User: How can an antibody grip a surface that mixes acidic and amide side chains, which are costly to strip of water, with tyrosine rings that invite packing? The target is a CdiI immunity protein domain-containing protein from Gammaproteobacteria.

Target sequence: MKTEQICYLLSAYFHQDWSCEAPDPEGIMKLFAEKEQPETVMLLKKEFEEILNRGEELSEDFIYENDGYYCPSGVGLTVLQWFKKLHETL

Starting antibody Fv: VH: QITLKESGPTLVKPTQTLTLTCTFSGFLVSSSNVIVSWIRQPPGKALEWLALIYDNGWTKNNPSLKSRLTVTKDTSKNQVVLTMTNMDPVDTATYYCARLKGPRTPAYWGQGTLVTVSS VL: DIQMTQSPSSLSTSVGDRVTITCRASQGIHSLVAWYQQKPGKAPKLLIYEASNLQSGVASRFSGSGSGTDFTFTISSLQPEDVATYFCQQALKTPLTFGQGTKLEIK

In silico complex, binder last:
């Protein structure tokens, strides 16, 4: 299962200062889609589809280990539920 | 205004352990989203990244030096500490601490401290 | 590890000239490159982040461009105070890695 683009999204767009760039994760996904090449966006979409179809629960450590600064549990979401919401923006 | 300052010995003998301290002003190292890095520069050479310490206390060390490096936080003194074991003359360098801006970009640097390792 | 290869290694040019320095990453790093200026005995100073964004307080004659593996740093009109060594840095992955530097001098 490939997660290269998911990890890139977390590390480059959900970095420690992400809230200075957009007010919420949906805004971050809009920036990603506008800034990145169409092929990169397509690959991210496929990676989300694969991880969501597998359905294995992920801990929030997955986000921090990949340099992401978002806490889905703070808004009542699991990591997969959050990824599903991110995927839906694409 | 954000400032960082490195302190510690300037001369170390081979095999000794180096301990360097980075002291911060204008922000608390305990604040969320503060990531601090240690970076060194041998005289006349490229910068070499050593380690990061995240706001939650997790660390990442350069794999080429991993077993020699320890980075810790002392929130009561508003400091980050680098410990590097088994020093060798090739470790002679100016050592910097820096606060990152995201992603992974050293943006606020201390002045640096030259550490000479002489046999 | 991601290697950053900088060119040229040194450059001598005149006040008012346009300066161009390039950096190549050994793999794609998207736009995650930063550029630094370092004067002798001083810490590096961040000039450009994410390939093209000017750091606050940095003169507008400095700029950057590129994506993927090939990146360019430009000084539009060289000033005497720009004599320094310039480094690129990739921000995609640890270990963070730096170019070997370009030493810029005035003729």
């Amino acid at each position: 299962m490939k997660t290269e683009q998911i990890c890139y999204l977390l590390s480059a767009y959900f970095h420690q200062d992400w809230s200075c760039e957009a007010p919420d994760p949906e805004g971050i996904m809009k920036l990603f889609a506008e800034k990145e090449q169409p092929e990169t966006v397509m690959l991210l979409k496929k990676e989300f589809e694969e991880i969501l179809n597998r359905g294995e629960e992920l801990s929030e450590d997955f986000i921090y280990e990949n340099d992401g600064y978002y806490c889905p549990s703070g808004v009542g979401l699991t990591v997969l539920q959050w990824f599903k919401k991110l995927h839906e923006t694409l | 205004q954000i400032t960082l300052k490195e302190s510690g010995p300037t001369l170390v003998k081979p095999t000794q352990t180096l301990t360097l301290t980075c002291t911060f002003s204008g922000f608390l190292v305990s604040s969320s989203n503060v990531i601090v890095s240690w970076i060194r520069q041998p005289p006349g050479k490229a910068l070499e990244w050593l380690a990061l310490i995240y706001d939650n206390g997790w660390t990442k060390n350069n794999p080429s030096l991993k077993s020699r490096l320890t980075v810790t936080k002392d929130t009561s003194k508003n400091q980050v500490v680098l410990t590097m074991t088994n020093m060798d003359p090739v470790d002679t360098a100016t050592y910097y601490c820096a606060r990152l801006k995201g992603p992974r970009t050293p943006a606020y640097w201390g002045q640096g401290t030259l550490v000479t390792v002489s046999s | 590890d991601i290697q950053m290869t900088q060119s040229p290694s040194s450059l001598s040019t005149s006040v008012g000239d346009r300066v161009t320095i390039t950096c190549r990453a050994s793999q794609g790093i998207h736009s995650l490159v930063a550029w630094y200026q370092q004067k002798p005995g001083k810490a590096p100073k961040l000039l450009i982040y994410e390939a093209s964004n000017l750091q606050s307080g940095v003169a507008s004659r400095f700029s950057g461009s590129g994506s993927g593996t090939d990146f360019t740093f430009t000084i539009s009109s060289l000033q005497p105070e720009d004599v320094a060594t310039y480094f690129c840095q990739q921000a995609l992955k640890t270990p963070l890695t730096f170019g070997q530097g370009t030493k810029l001098e005035i003729k």

Expert: In general, it must replace lost water with polar partners while fitting around the rings. The structures and binding effects described here may be plausible, but they are computed, not measured. Numbering runs sequentially along each chain. Antibody residues carry VH or VL, and all others are the target's.

User: What happens with VH W58M and G102Q?

Expert: VH Trp58 lies against Asp61, Tyr64 and Glu65, and the VH Gly102 backbone hydrogen-bonds to Asp17. The pair is predicted to be strongly deleterious. The antibody docks differently, with VH Met58 against Asp17 and Cys20, and VH Gln102 touching Tyr13 and bonding to Glu21. Losing the ring or enlarging the glycine may undermine the original fit.

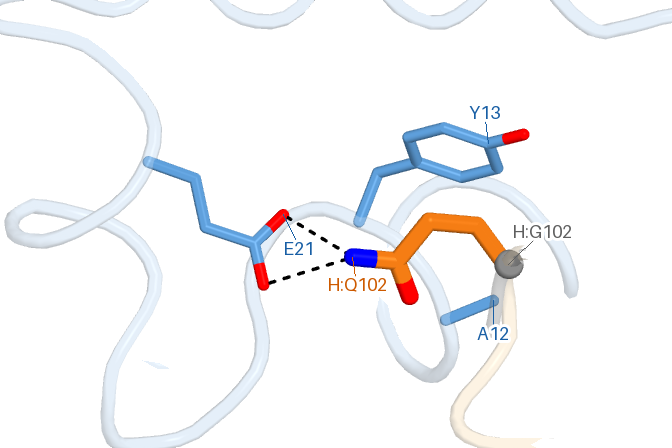
VH G102Q is shown near target Ala12, Tyr13 and Glu21 (blue), with the old binder overlaid on the new pose, the old residue gray and the new one orange. In every panel, a dashed line is a polar contact in that particular model; only those that persist from model to model count as bonds in the text.

User: And VH Y54H, G102S and R104T?

Expert: VH Tyr54 bonds to Asp67 and touches Tyr69, VH Gly102 bonds to Asp17, and VH Arg104 bonds to the Ser11 backbone and salt-bridges Asp67. These mutations are predicted to be deleterious. VH His54 bonds to Tyr69 and VH Ser102 to Asp17, but VH Thr104 has no lasting contact, and VH Pro103 leaves Ala12 and His15. Looser CDR-H3 packing may outweigh hydrogen bonds gained elsewhere.

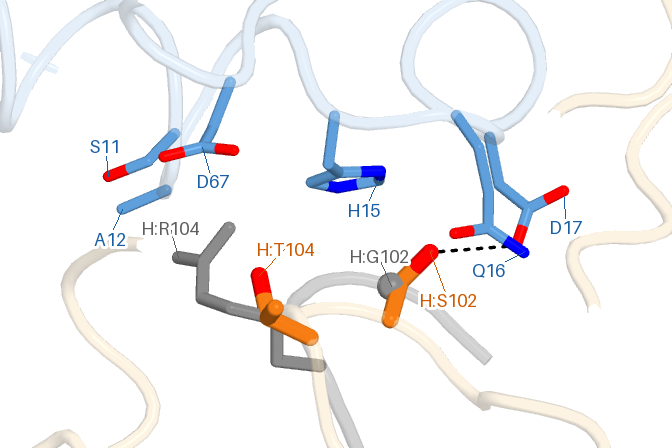
VH G102S and R104T appear with target Ser11, His15, Asp17 and Asp67.

User: What about VH K101N, P103L and R104Q, all in CDR-H3?

Expert: VH Lys101 grazes Gln16 and Asp17, VH Pro103 rests on Ala12 and His15, and VH Arg104 links Ser11 and Asp67. A strongly deleterious effect is predicted. No reliable docking emerges, so new contacts cannot explain it, though the proline may help shape the loop.

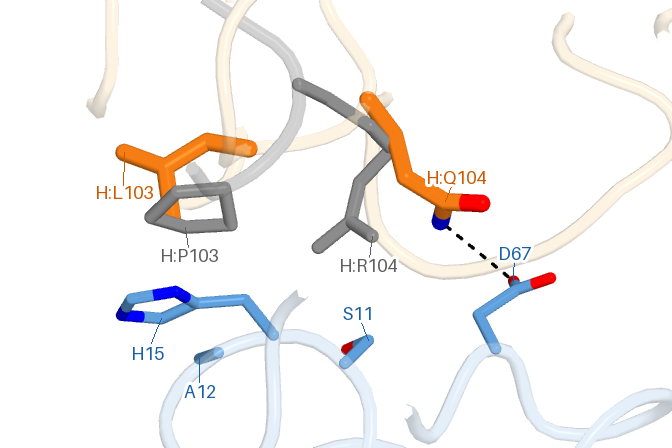
VH R104Q and P103L are drawn with target Ser11, Ala12, His15 and Asp67.

User: How do VH I35N and K60H fare?

Expert: VH Ile35 in CDR-H1 touches Gln16 and Tyr69, while VH Lys60 in CDR-H2 salt-bridges Asp67. Changing both is predicted to be strongly deleterious. The complex is uncertain, but asparagine is less hydrophobic, and mostly uncharged histidine probably replaces lysine poorly.

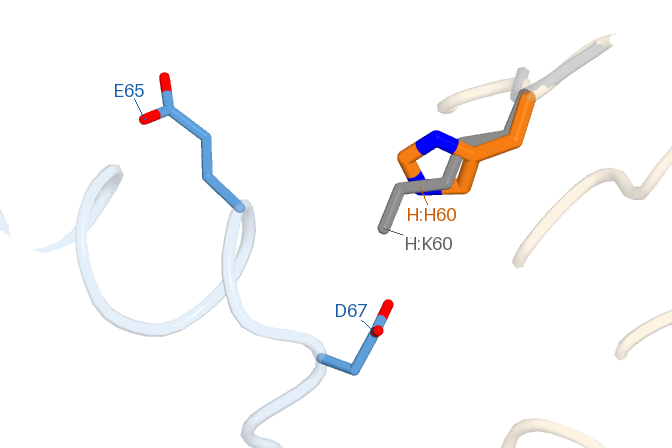
VH K60H is overlaid on the parent pose near target Glu65 and Asp67.

User: Suppose VH P103I and R104K accompany VL E50P?

Expert: The VH residues contact Ser11, Ala12, His15 and Asp67. VL Glu50 in CDR-L2 pairs with Lys35 but sits near the like-charged Glu21. The combination is predicted to be severely deleterious. The antibody shifts: VH Ile103 keeps only His15, VH Lys104 only Asp67, and VL Pro50 has no stable partner. Retaining the Asp67 salt bridge apparently cannot offset those losses.

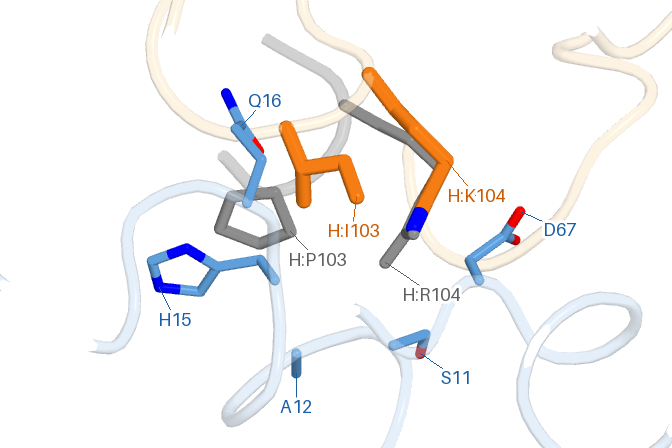
VH P103I and R104K appear beside target Ser11, Ala12, His15 and Asp67.

User: What of VH P103L with VL H30M and L32W?

Expert: VH Pro103 covers Ala12 and His15. In CDR-L1, VL His30 and VL Leu32 both touch Tyr8, the leucine also reaching Ala12. This set is predicted to be strongly deleterious. No dependable arrangement results, so crowding against the target helix is only a guess.

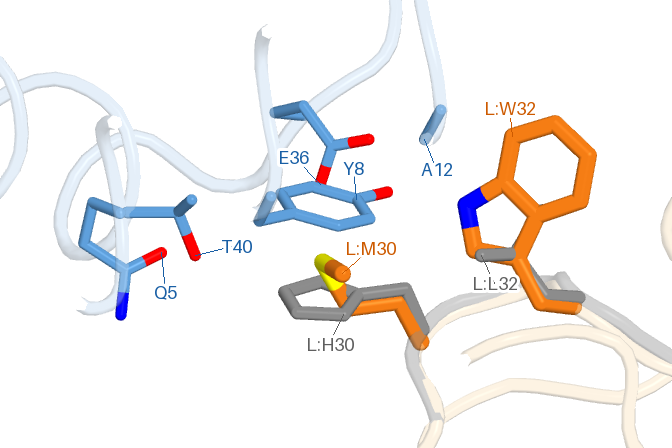
VL H30M and L32W are overlaid on the parent pose near target Gln5, Tyr8 and Ala12.

User: And VH G102N with R104S?

Expert: VH Gly102 holds Asp17, and VH Arg104 holds Ser11 and Asp67. The predicted effect is strongly deleterious. The placement is unresolved, but the loop may need glycine's backbone freedom, a larger residue at VH 104, or both.

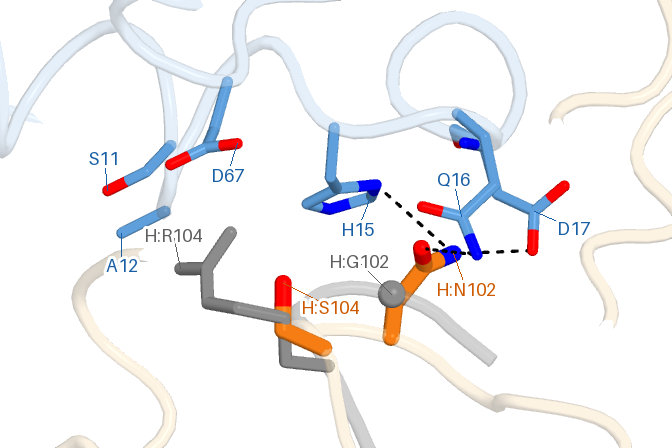
VH G102N and R104S are shown with target Ser11, Asp17 and Asp67.

User: What do VH L100V and R104L do?

Expert: VH Leu100 brushes Gln16, while VH Arg104 spans Ser11 and Asp67. The pair is predicted to be roughly neutral, and the starting design remains the parent sequence. VH Leu104 lies against Asp67 without a salt bridge. Backbone hydrogen bonds join VH Val100 to Gln16, VL Leu92 to Ser11 and VH Lys60 to Tyr64, and VL Glu50 no longer sits close to Glu21. These gains may compensate for the arginine.

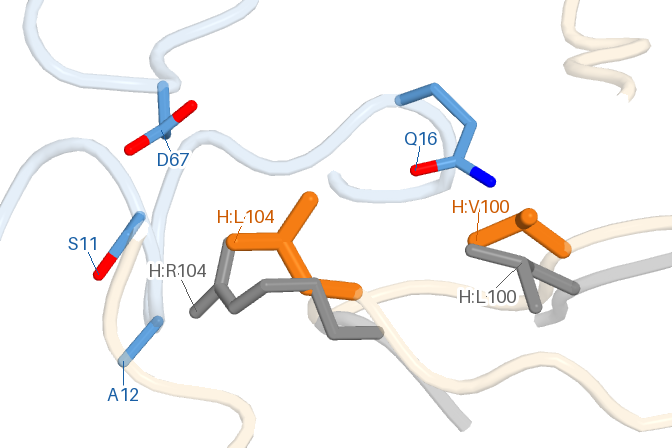
VH R104L and L100V appear with target Ser11, Gln16 and Asp67.

User: How about VH N33E and L100Y?

Expert: VH Asn33 in CDR-H1 rests against Gln16, which VH Leu100 skims. Together the mutations are predicted to be deleterious. VH Glu33 only grazes Gln16 and Asp17, and VH Tyr100 adds little contact. Despite gains elsewhere, reduced packing and an acid near Asp17 may be costly.

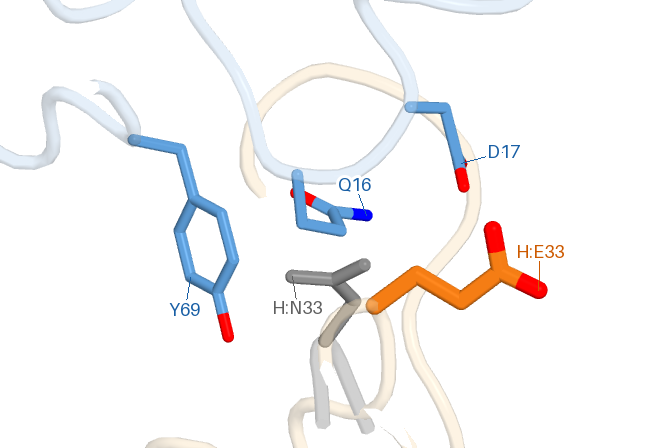
VH N33E is drawn with target Gln16, Asp17 and Tyr69.

User: What follows from VH Y54R and D55L with VL H30Y?

Expert: VH Tyr54 contacts Asp67 and Tyr69, VH Asp55 bonds to Tyr69, and VL His30 touches Tyr8. The set is predicted to be beneficial, and this design becomes the parent sequence. VH Arg54 lies against Tyr64 and Tyr69, bonding to the latter, while VH Leu55 has no lasting contact. VL Tyr30 keeps Tyr8 and adds a hydrogen bond to Gln5. Longer side chains that both pack and bond may help, though no mutation is isolated.

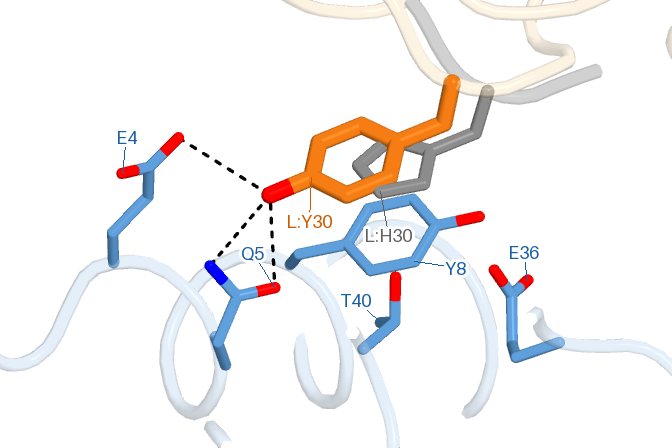
VL H30Y appears near target Glu4, Gln5 and Tyr8.

User: From there, what about VH N33Y and I35Y with VL Y30N?

Expert: VH Asn33 touches Gln16 and bonds to Asp17, VH Ile35 meets Gln16 and Tyr69, and VL Tyr30 engages Gln5 and Tyr8. Replacing them is predicted to be strongly deleterious. The docking is unreliable, but two added rings might crowd Gln16 while the shorter VL Asn30 covers less of Tyr8.

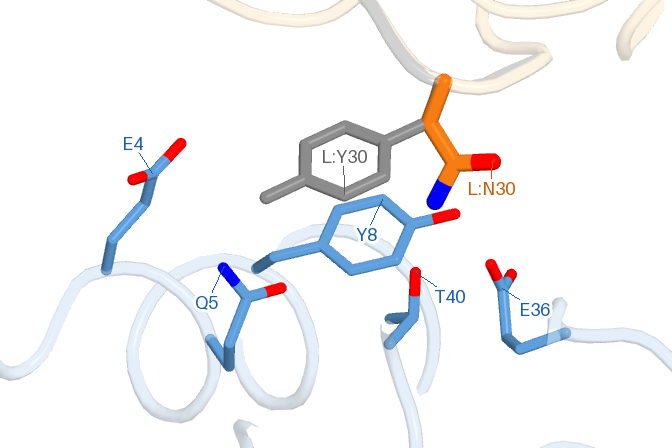
VL Y30N is overlaid on the parent pose beside target Glu4, Gln5 and Tyr8.

User: And VH N33Y with G102H?

Expert: Both original residues bond to Asp17, and VH Asn33 also touches Gln16. This pair is predicted to be severely deleterious. No trustworthy complex forms, perhaps because there is little room for rings beside this target loop.

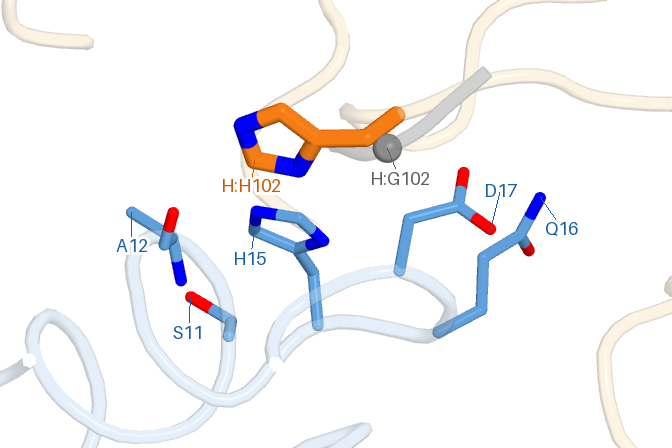
VH G102H is shown with target His15, Gln16 and Asp17.

User: What is expected of VH K60Q and K101T?

Expert: VH Lys60 pairs with Asp67, whereas VH Lys101 only skims Gln16 and Asp17. The change is predicted to be deleterious. VH Gln60 hardly reaches Asp67, and VH Thr101 stays peripheral. The lost salt bridge is a likely cause, although both mutations remove positive charge near acids.

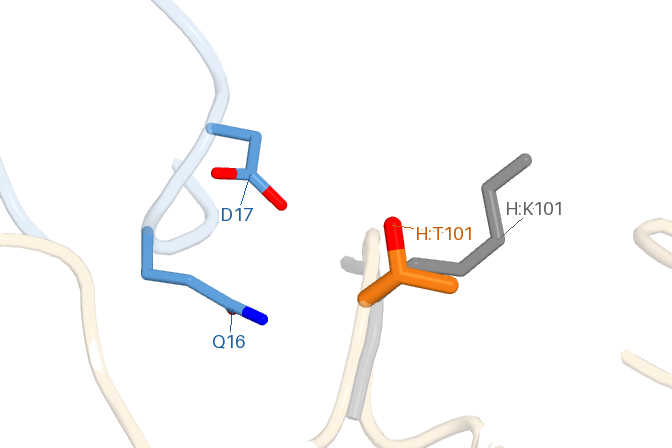
VH K101T appears beside target Gln16 and Asp17.

User: What if VH R54Y comes with R104P?

Expert: VH Arg54 engages Tyr64 and Tyr69, and VH Arg104 engages Ser11 and Asp67. Exchanging both is predicted to be strongly deleterious, and the binding geometry is unsettled. Since the starting design accommodates VH Tyr54, suspicion falls more on proline distorting CDR-H3.

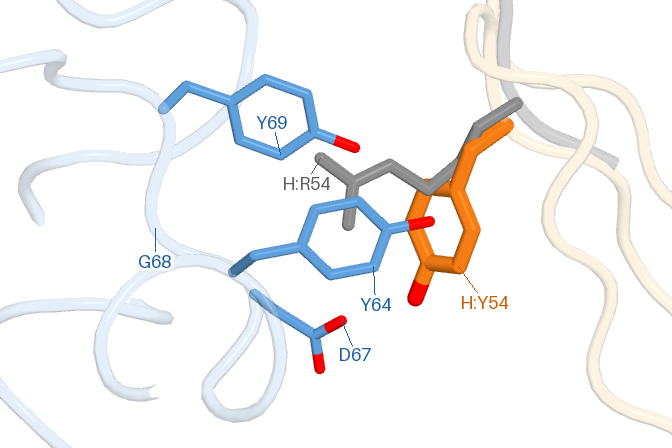
VH R54Y is overlaid on the parent pose near target Tyr64, Asp67 and Tyr69.

User: How do VH L55D and A107L fare?

Expert: Neither VH Leu55 in CDR-H2 nor VH Ala107 in CDR-H3 touches the target consistently. The pair is predicted to be beneficial, and both mutations enter the parent sequence. The restored VH Asp55 just brushes Tyr69, VH Leu107 makes no stable contact, and VH Ile35 loses Tyr69. These contacts do not explain the gain, though better loop support is conceivable.

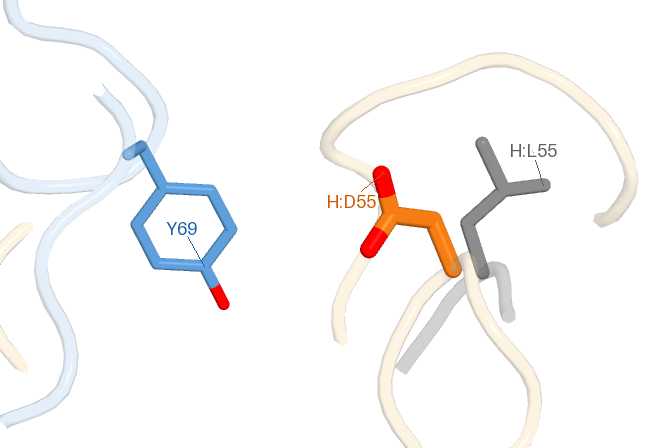
VH L55D is drawn with target Tyr69.

User: And VH I35L and K60S with VL Y30P?

Expert: VH Ile35 touches Gln16, VH Lys60 pairs with Asp67, and VL Tyr30 lies on Tyr8, now bonding to both Glu4 and Gln5. The combination is predicted to be strongly deleterious. VH Leu35 reaches Gln16 and Tyr69, but VH Ser60 disengages and VL Pro30 keeps only Tyr8. VH Arg54 also loses its bonds to Tyr64 and Tyr69 and the Asp67 salt bridge it has in the parent sequence. These polar losses probably outweigh the new backbone bonds elsewhere.

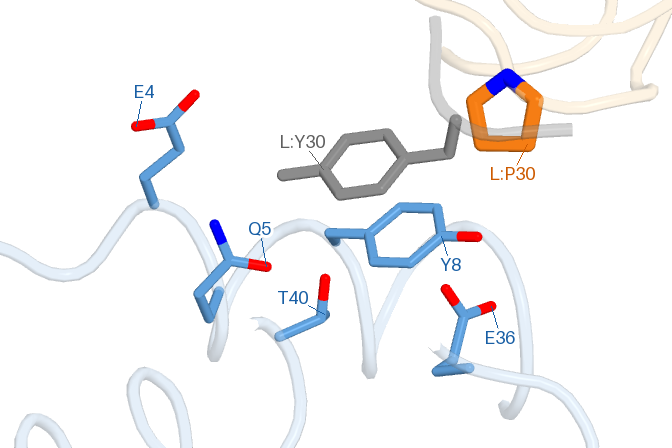
VL Y30P appears with target Glu4, Gln5 and Tyr8.

User: Which design is best overall?

Expert: The one carrying VH Y54R, VH A107L and VL H30Y, a combination predicted to be strongly beneficial relative to the start.

Its sequence: VH: QITLKESGPTLVKPTQTLTLTCTFSGFLVSSSNVIVSWIRQPPGKALEWLALIRDNGWTKNNPSLKSRLTVTKDTSKNQVVLTMTNMDPVDTATYYCARLKGPRTPLYWGQGTLVTVSS VL: DIQMTQSPSSLSTSVGDRVTITCRASQGIYSLVAWYQQKPGKAPKLLIYEASNLQSGVASRFSGSGSGTDFTFTISSLQPEDVATYFCQQALKTPLTFGQGTKLEIK

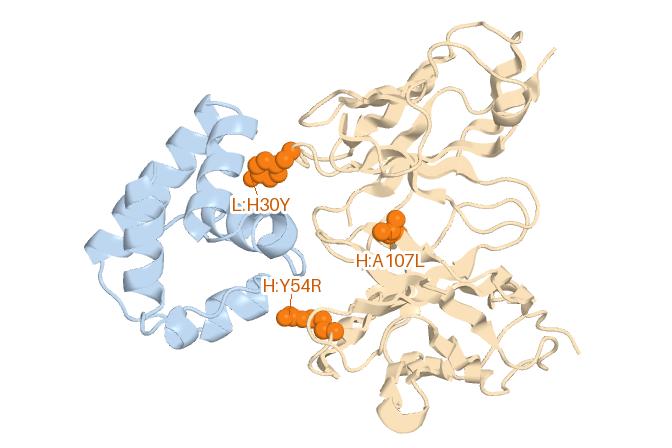
The whole complex shows the target in pale blue and the antibody in pale orange, with side chains that differ from the start as orange spheres.

User: What does this target want from a binder?

Expert: The predictions favor positive side chains around Asp67: VH Lys60, VH Arg104 and VH Arg54, which also bonds to Tyr64 and Tyr69. Leucine at VH 104 is tolerated alongside VH L100V, so that charge seems replaceable. At the Tyr8 helix, they favor a hydrogen-bonding aromatic at VL 30 and leucine at VL 32. From Ala12 to Asp17, they favor compact VH Gly102 and VH Pro103, with VH Asn33 and VH Ile35 against Gln16. VL Glu50 supplies an acid for Lys35, while VH Asp55 with VH Leu107 may help indirectly.

They disfavor bulky rings or added acid beside Gln16 and Asp17, removing the charge at VH 60, and proline at VH 104, VL 30 or VL 50. Because every design changes several residues, each single-position preference remains an inference.